The target is a minor capsid protein, and the sequence used here may represent just one of its domains. The binding site spans several helices and an exposed strand with its adjoining loops. The binder was an 80-residue miniprotein. All structures and effects on binding described here were computed, and none was measured in an experiment.

Target sequence: MIVEFLVCKVAQHLDSKRLEDIVKQKIESVQPYLDSMVLQDSNYFCPLKDSHLQKSSITNTKIGSGLLIWQTPYARAQYYGEKFDHSKQRNPNACAKWFEAAKARWHSKWVRFVNEMLKNS

Starting binder: DEVEKEIKEDVKAAEKELKKNGGDSKLAKAVLKQVKKAAKKRIKALKKIKKKDKKGNLVINNPFPQAALYAILYAQLKSQ

Backbone model:
């Protein structure tokens, strides 16, 4: 762990502004694809009975922003309401807190995706 | 409010990880600076959403902790 920061000789020779620009460029290259993947994975668990719920996330999320948005009158209530009928008949995977469900299932996939994108960028 | 708190805690977590792995190196400082800038940008976007907030809206901070994203970036740039 402590040796890692001492080994980075090439990065140490770049001026601070150039390093900041490289970091910014790499983040900006990955963020949109990560947002899109996470949104799709979250919607795997998102109730379909109200088709506007899933669709609102596509229309209202600004890909690249790092914020995922579901915009319906009841989105928050459905998300936090464990006792809500999440219409498993139309989506058998539907549940409350669908982002947390996606994270629990696919966090490792998201980490691998970020690693590959940052490596190849 | 909870989303904004989450974003700020993500910055604190990123700072801890970078100090643990990179100390006060030039690379670690550059990464931390961009983490802080990204967090400010997300908070600005969040405030715009809250101004337009229609009752019931759900906003989720992207599930990938910025600390994890920036630790991965730091390790990769370190290897160059």
């Amino acid at each position: 762990m402590i040796v890692e920061f001492l080994v980075c000789k090439v990065a140490q020779h770049l001026d601070s502004k150039r390093l900041e620009d490289i970091v910014k460029q790499k983040i900006e290259s990955v963020q949109p694809y990560l947002d899109s993947m996470v949104l799709q994975d979250s919607n795997y668990f998102c109730p379909l009975k109200d088709s506007h719920l899933q669709k609102s996330s596509i229309t209202n999320t600004k890909i690249g922003s790092g914020l995922l948005i579901w915009q319906t009158p009841y989105a928050r209530a459905q998300y936090y309401g464990e006792k809500f009928d999440h219409s498993k008949q139309r989506n058998p995977n539907a549940c409350a807190k669908w982002f947390e469900a996606a994270k629990a299932r696919w966090h490792s996939k998201w980490v691998r995706f970020v690693n590959e994108m940052l490596k190849n960028s | 409010d909870e989303v904004e708190k989450e974003i700020k805690e993500d910055v604190k977590a990123a700072e801890k990880e970078l100090k643990k792995n990179g100390g006060d190196s030039k690379l670690a400082k550059a990464v931390l600076k961009q983490v802080k800038k990204a967090a400010k940008k997300r908070i600005k976007a969040l405030k715009k959403i809250k101004k337009k907030d229609k009752k019931g809206n759900l906003v989720i901070n992207n599930p990938f902790p910025q600390a994890a994203l920036y630790a991965i970036l730091y390790a990769q740039l370190k290897s160059q």

Each trial was compared with the reference, meaning the best design up to that point.

## Trial 1: R42A

Arg42, on the binder's second helix, hydrogen-bonded to the target's Gln31 and to the backbone of its Gly66. With R42A, the design was predicted to bind more weakly. Alanine only grazed target Leu67, and was probably too short to reach the polar groups that arginine had engaged.

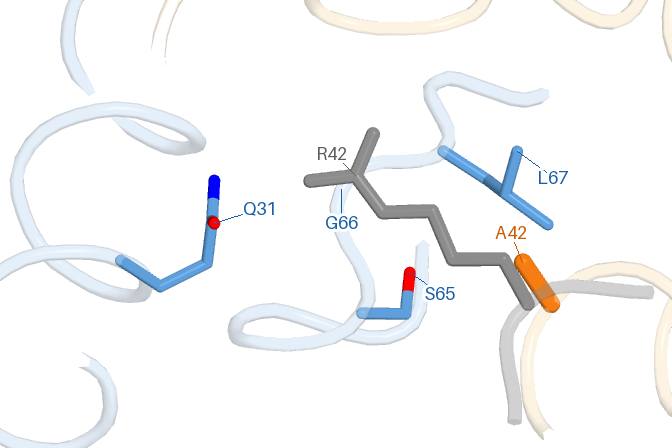
R42A beside target Gln31, Ser65, Gly66 and Leu67, with the old side chain gray, the new one orange and the target's residues blue. Here and below, any dashes link polar atoms that lie close in one sampled model; the text follows the consensus of the predictions, so the two can differ.

## Trial 2: R42N

R42N put a small amide in place of the same arginine, the link to target Gln31 and Gly66. It underperformed in silico. Asparagine hydrogen-bonded to the backbone of target Ser65 and touched Leu67, but a short polar group apparently could not stand in for a long, charged one.

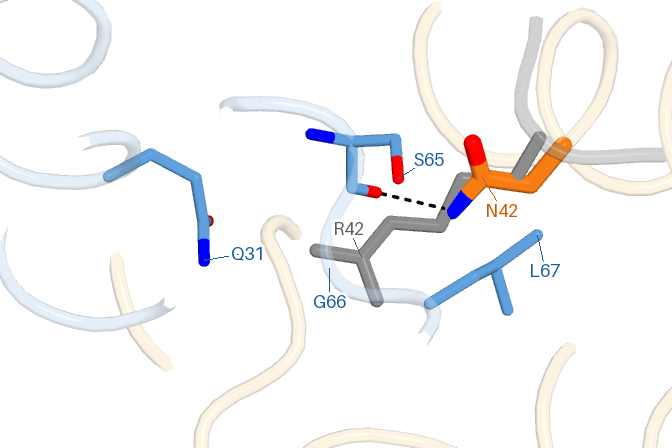
R42N with target Gln31, Ser65, Gly66 and Leu67.

## Trial 3: R42L

R42L swapped the arginine, with its hydrogen bonds to target Gln31 and Gly66, for a purely hydrophobic side chain. Predicted binding was weaker. Leucine rested against target Gly66 and Leu67 without hydrogen bonding, which suggests that nonpolar contact alone was not enough here.

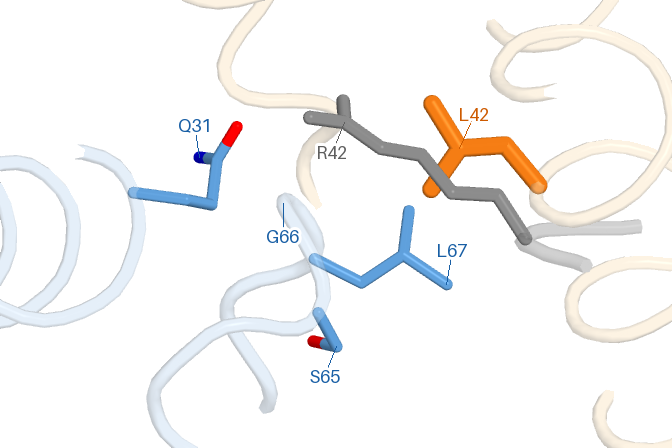
R42L with target Gln31, Ser65, Gly66 and Leu67.

## Trial 4: K54P

Lys54 sat in the loop before the binder's strand and only brushed target Gln71. K54P outperformed the reference in silico and was carried forward. Proline made no lasting contact, and binder Gly56 lost its backbone hydrogen bonds to target Ala75 and Arg76, so the contacts do not explain the gain. Proline restricts the backbone and may have steadied the loop.

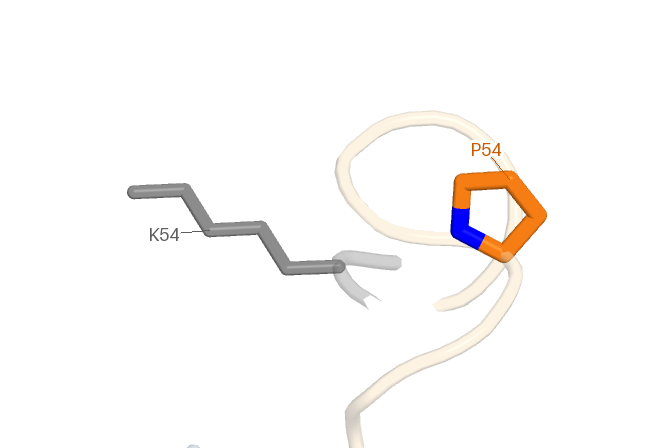
K54P, with the old binder laid onto the new pose and no target residue near enough to draw.

## Trial 5: I72L

Ile72, on the binder's third helix, lay against target Asn115 and Leu118. I72L left predicted binding about the same and was not kept. Leucine still met target Leu118 but traded Asn115 for Val23 and Lys26, so this position seemed to accept either aliphatic shape.

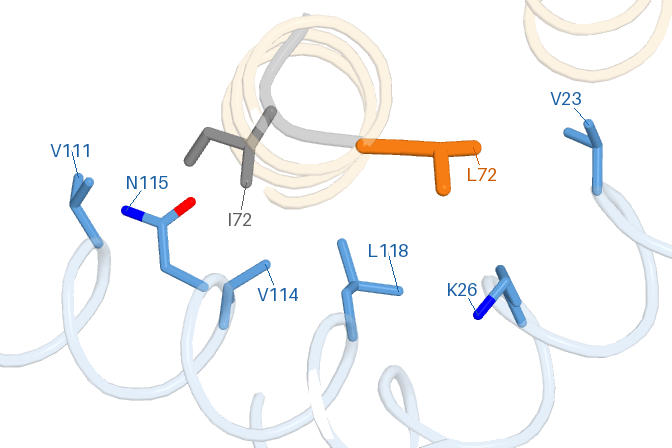
I72L among target Val23, Lys26, Val111, Val114, Asn115 and Leu118.

## Trial 6: A30V, R42T and P63V

On the binder's second helix, Ala30 touched target Leu19 and Glu20, while Arg42 now hydrogen-bonded to target Gln31 and the Ser65 and Gly66 backbone. Binder Pro63, in the loop after the strand, nestled against target Val38, Phe99 and Trp110.

Together, A30V, R42T and P63V underperformed in silico. Val30 added target Val23, and Thr42 kept the Ser65 bond and touched Leu67. Val63 made a backbone hydrogen bond to target Gly66 but gave up proline's hydrophobic contacts, and neighboring Phe64 lost target Leu34 and Val114. Either the missing arginine or the disturbed loop could have been responsible.

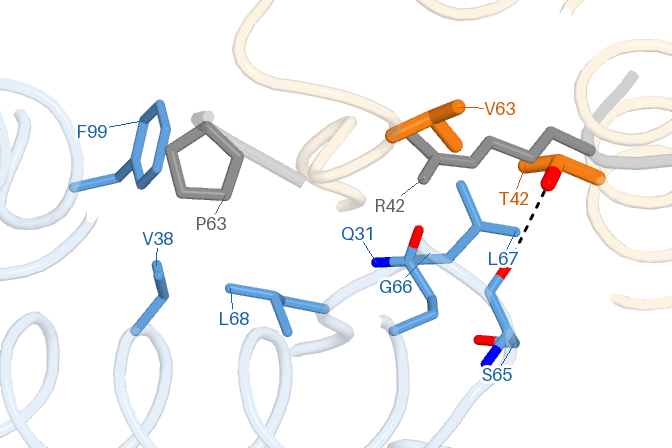
R42T and P63V with target Gln31, Val38, Ser65, Gly66, Leu67 and Phe99.

## Trial 7: R42Q

R42Q placed a longer amide where binder Arg42 bridged target Gln31, Ser65 and Gly66. This design was predicted to bind more weakly. Glutamine retained only the bond to the Ser65 backbone, and presumably lacked the reach, charge or range of hydrogen bond donors that arginine offered.

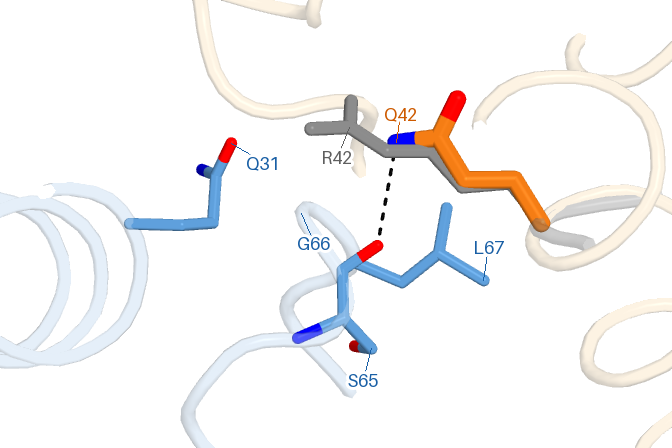
R42Q with target Gln31, Ser65, Gly66 and Leu67.

## Trial 8: K26M, L58V and Q76E

Binder Lys26 touched target Leu19, and binder Gln76 hydrogen-bonded to the backbone of target Asn115. On the binder's strand, Leu58 paired backbone to backbone with target Trp70 and contacted that residue, Ala75, Tyr79 and Trp98.

The combination of K26M, L58V and Q76E performed about as well as the reference in silico and was not kept. Met26 added target Ser16, Val58 preserved the pairing while exchanging target Trp98 for Arg76, and Glu76 had no stable partner. Each may have been harmless, or their effects may have cancelled.

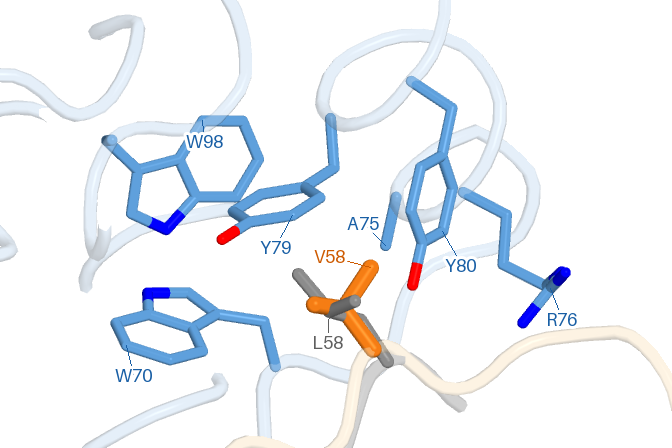
L58V with target Trp70, Ala75, Arg76, Tyr79 and Trp98.

## Trial 9: P65N

Pro65, in the loop leading into the binder's third helix, had no consistent contact with the target. With P65N, the design was predicted to bind much more tightly and became the reference.

Asparagine itself just skimmed target Gln31 and Gly66. Around it, however, the backbone of binder Phe64 gained a hydrogen bond to target Gln31, binder Gln66 reached target Ile27, and binder Ile60 met target Leu68. Binder Arg42 gave up its own bond to Gln31. Removing proline's ring probably let the loop settle into a better fit, showing how a residue can matter through its neighbors.

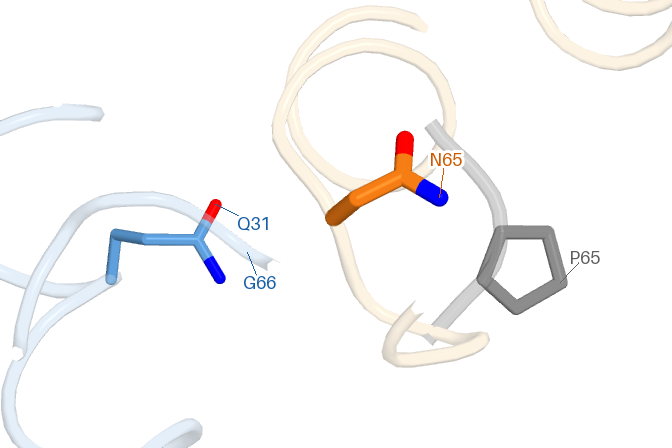
P65N near target Gln31 and Gly66, with the old binder laid onto the new pose.

## Trial 10: Y70E

Tyr70, on the binder's third helix, covered target Val23, Lys24 and Ile27. Y70E underperformed in silico. Glutamate held no contact, even with that lysine nearby, and binder Gln66 lost its hydrogen bonds to the backbone of target Gly64 and Ser65. A largely nonpolar patch like this probably suits a broad ring better than a carboxylate.

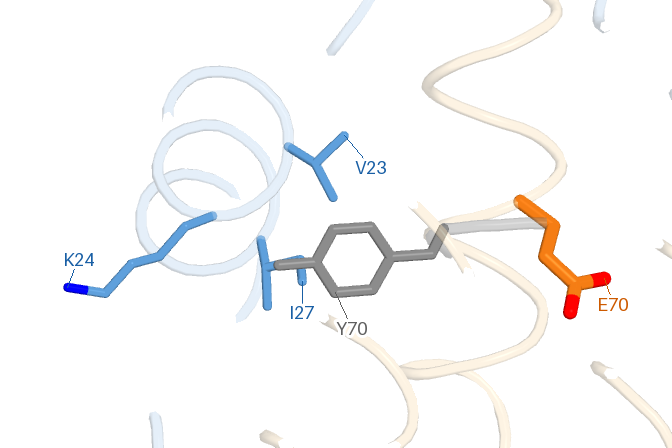
Y70E with target Val23, Lys24 and Ile27.

## Trial 11: R42F

Binder Arg42 was now hydrogen-bonding to the backbone of target Ser65 and Gly66, and R42F replaced it with an aromatic ring. Predicted binding was far weaker, and the binder could not be placed reliably, so no new contacts can be described. A rigid, bulky ring may fit poorly against this loop.

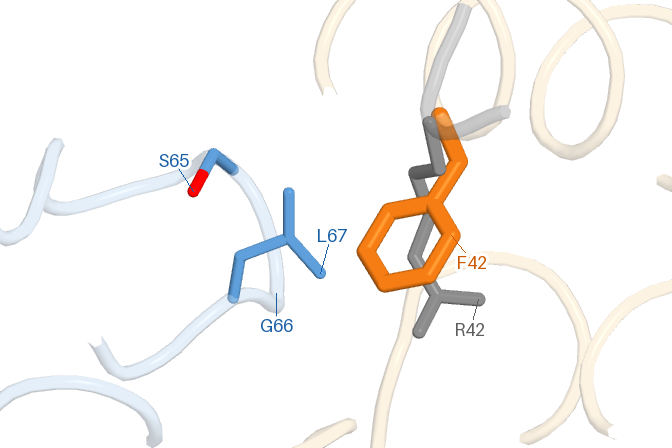
R42F with target Ser65, Gly66 and Leu67.

## Trial 12: K33R

Lys33, on the binder's second helix, formed a salt bridge with target Glu20. K33R made no appreciable difference in silico, and the reference stayed. Arginine preserved the bridge and added a hydrogen bond to target Ser16, so the two basic residues appeared interchangeable here.

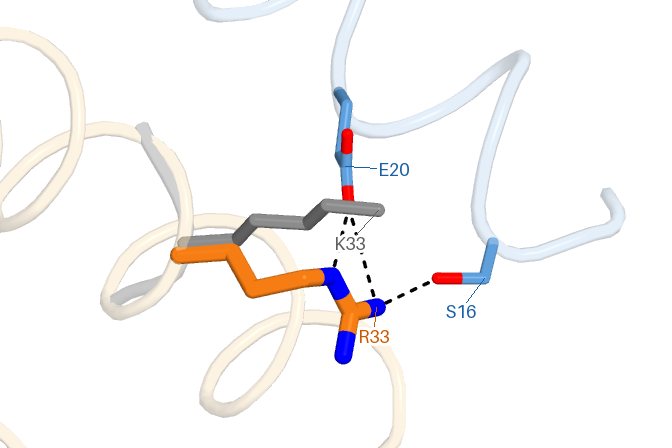
K33R with target Ser16 and Glu20.

## Trial 13: K37Q

One helical turn further along the binder, Lys37 made only glancing contact with target Glu20. Predicted binding was essentially unchanged by K37Q, which was not kept. Glutamine found no partner, consistent with a peripheral position. Binder Arg42 also exchanged its hydrogen bonds to target Ser65 and Gly66 for simple contact, hinting that its value did not rest on those bonds alone.

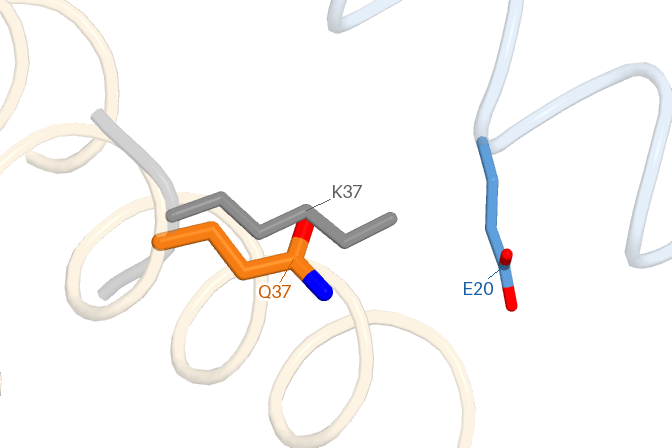
K37Q with target Glu20.

## Trial 14: F64N, I72L and L73I

Binder Phe64 sat among target Leu34, His107, Trp110, Val111 and Val114, with its backbone bonded to Gln31. On the third helix, Ile72 touched target Val114 and Leu118, and Leu73 touched target Lys26 and Ile27.

The design carrying F64N, I72L and L73I underperformed by a wide margin in silico. Asn64 kept only target Leu34 and Trp110, Leu72 met target Lys26 and Leu118, and Ile73 fell out of contact. Since I72L alone had been neutral in an earlier reference, the lost hydrophobic contacts at positions 64 and 73 were the likelier causes, though this trial could not separate them.

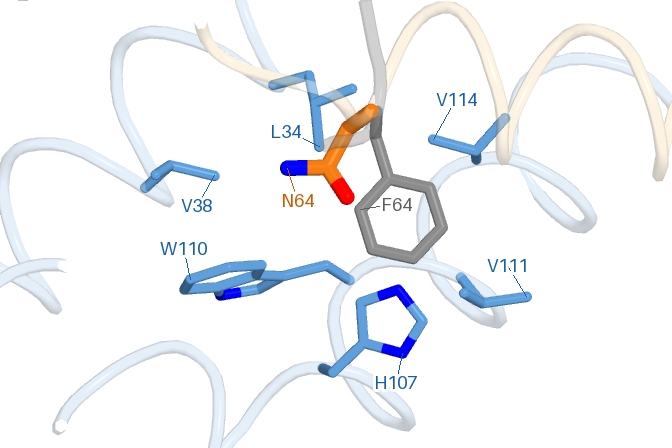
F64N among target Leu34, His107, Trp110, Val111 and Val114.

## Trial 15: Q76L

Gln76, late in the binder's third helix, hydrogen-bonded to target Asn115. After Q76L, the design was predicted to bind much more weakly. Leucine made only marginal contact, with target Cys8, and the Phe64, Gln66 and Ile60 contacts gained with P65N disappeared.

The missing Asn115 bond is an incomplete explanation, because Glu76 had also lacked it in a combination that was neutral. A hydrophobic residue here may instead have encouraged a different, poorer pose.

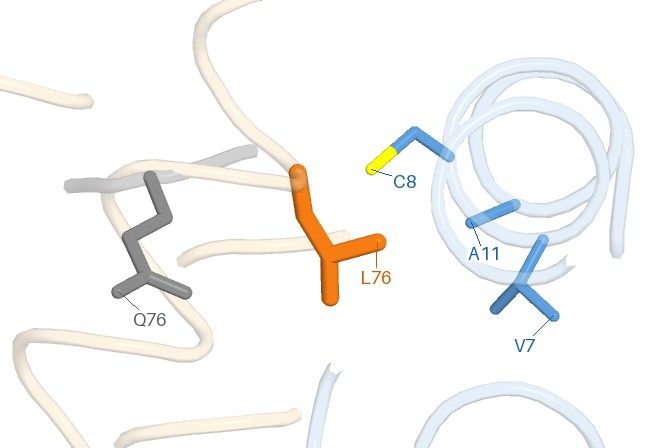
Q76L near target Val7, Cys8 and Ala11, with the old binder laid onto the new pose.

## Trial 16: K16A, Q34E and L58V

Lys16, on the binder's first helix, had no persistent target contact. Binder Gln34 lay against target Glu20 and Lys24, and binder Leu58 paired with target Trp70 while also touching Ala75, Tyr79 and Trp98.

K16A, Q34E and L58V together outperformed the reference in silico, and all were carried forward. Ala16 remained out of contact, Glu34 formed a salt bridge with target Lys24, and Val58 kept the pairing, again exchanging target Trp98 for Arg76. The charge pair could have helped, as could valine's preference for strands, but no substitution was tested alone.

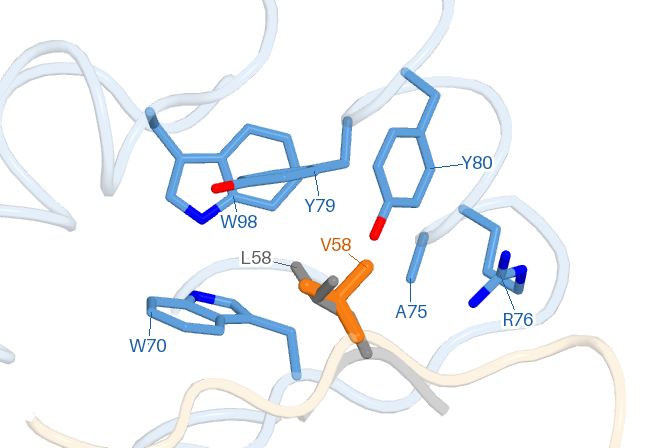
L58V with target Trp70, Ala75, Arg76, Tyr79 and Trp98.

## Trial 17: R42Y, G56F and L69F

Binder Arg42 lay along target Ser65, Gly66 and Leu67, and Gly56, in a binder loop, shared a backbone hydrogen bond with target Thr72. Leu69, on the third helix, fitted against target Ile27, Gln31 and Val114.

With R42Y, G56F and L69F, predicted binding became far weaker, and no trustworthy arrangement of the complex emerged. The result resembled that of R42F, but added bulk at the glycine or the leucine could also have interfered.

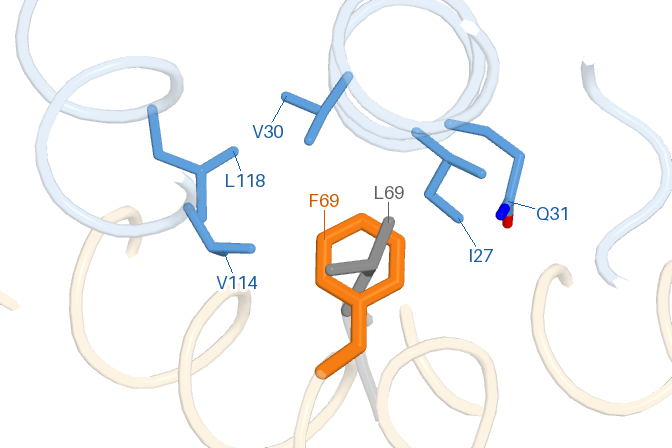
L69F among target Ile27, Val30, Gln31, Val114 and Leu118.

## Trial 18: F64V

Binder Phe64 contacted target Leu34, Trp110, Val111 and Val114, and its backbone bonded to target Gln31. F64V underperformed heavily in silico. Valine retained only Leu34 and Trp110, just as asparagine had. Hydrophobic character alone therefore seemed insufficient, and the pocket probably needed a side chain large enough to fill it.

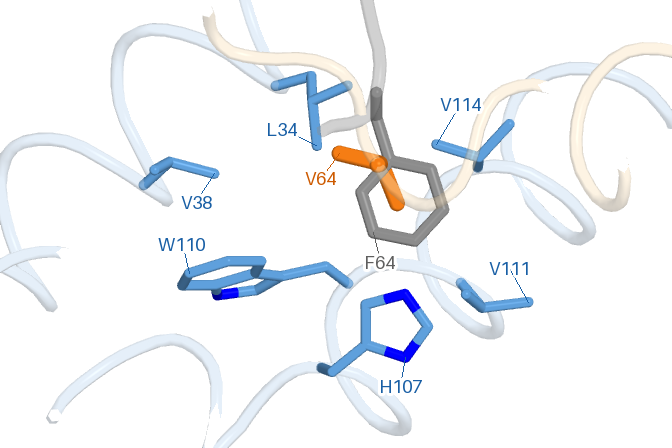
F64V among target Leu34, Trp110, Val111 and Val114.

## What the predictions favor

The best design came from trial 16. It carried K16A, Q34E, K54P, L58V and P65N, and was predicted to bind much more tightly than the starting binder, with a confidently modelled interface.

Best binder: DEVEKEIKEDVKAAEAELKKNGGDSKLAKAVLKEVKKAAKKRIKALKKIKKKDPKGNVVINNPFNQAALYAILYAQLKSQ

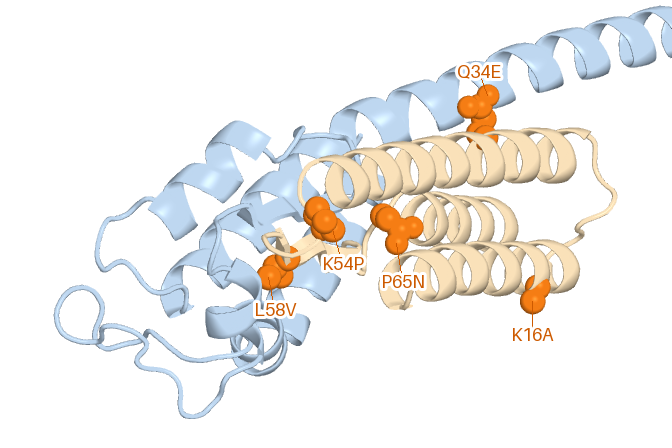
The whole final complex, with the target pale blue, the binder pale orange and the side chains that differ from the start as orange spheres.

The predictions favor a large hydrophobic ring at binder position 64, facing target Leu34, Trp110, Val111 and Val114. Beside it, binder Leu69, Tyr70, Ile72 and Leu73 covered the mostly nonpolar surface around target Val23, Ile27 and Leu118, with leucine also acceptable at position 72. Binder Val58, Ile60 and Asn62 paired their backbones with target Trp70, Leu68 and Gly66, a feature present from the start.

In the binder's loops, the models prefer proline at position 54 and asparagine over proline at 65. Among the polar positions, they favor arginine at 42 over every replacement tried, accept lysine or arginine at 33, and are compatible with glutamate at 34 opposite target Lys24. They argue against shrinking binder Phe64, putting an acid at position 70, placing leucine at 76, or replacing Arg42, especially with an aromatic ring.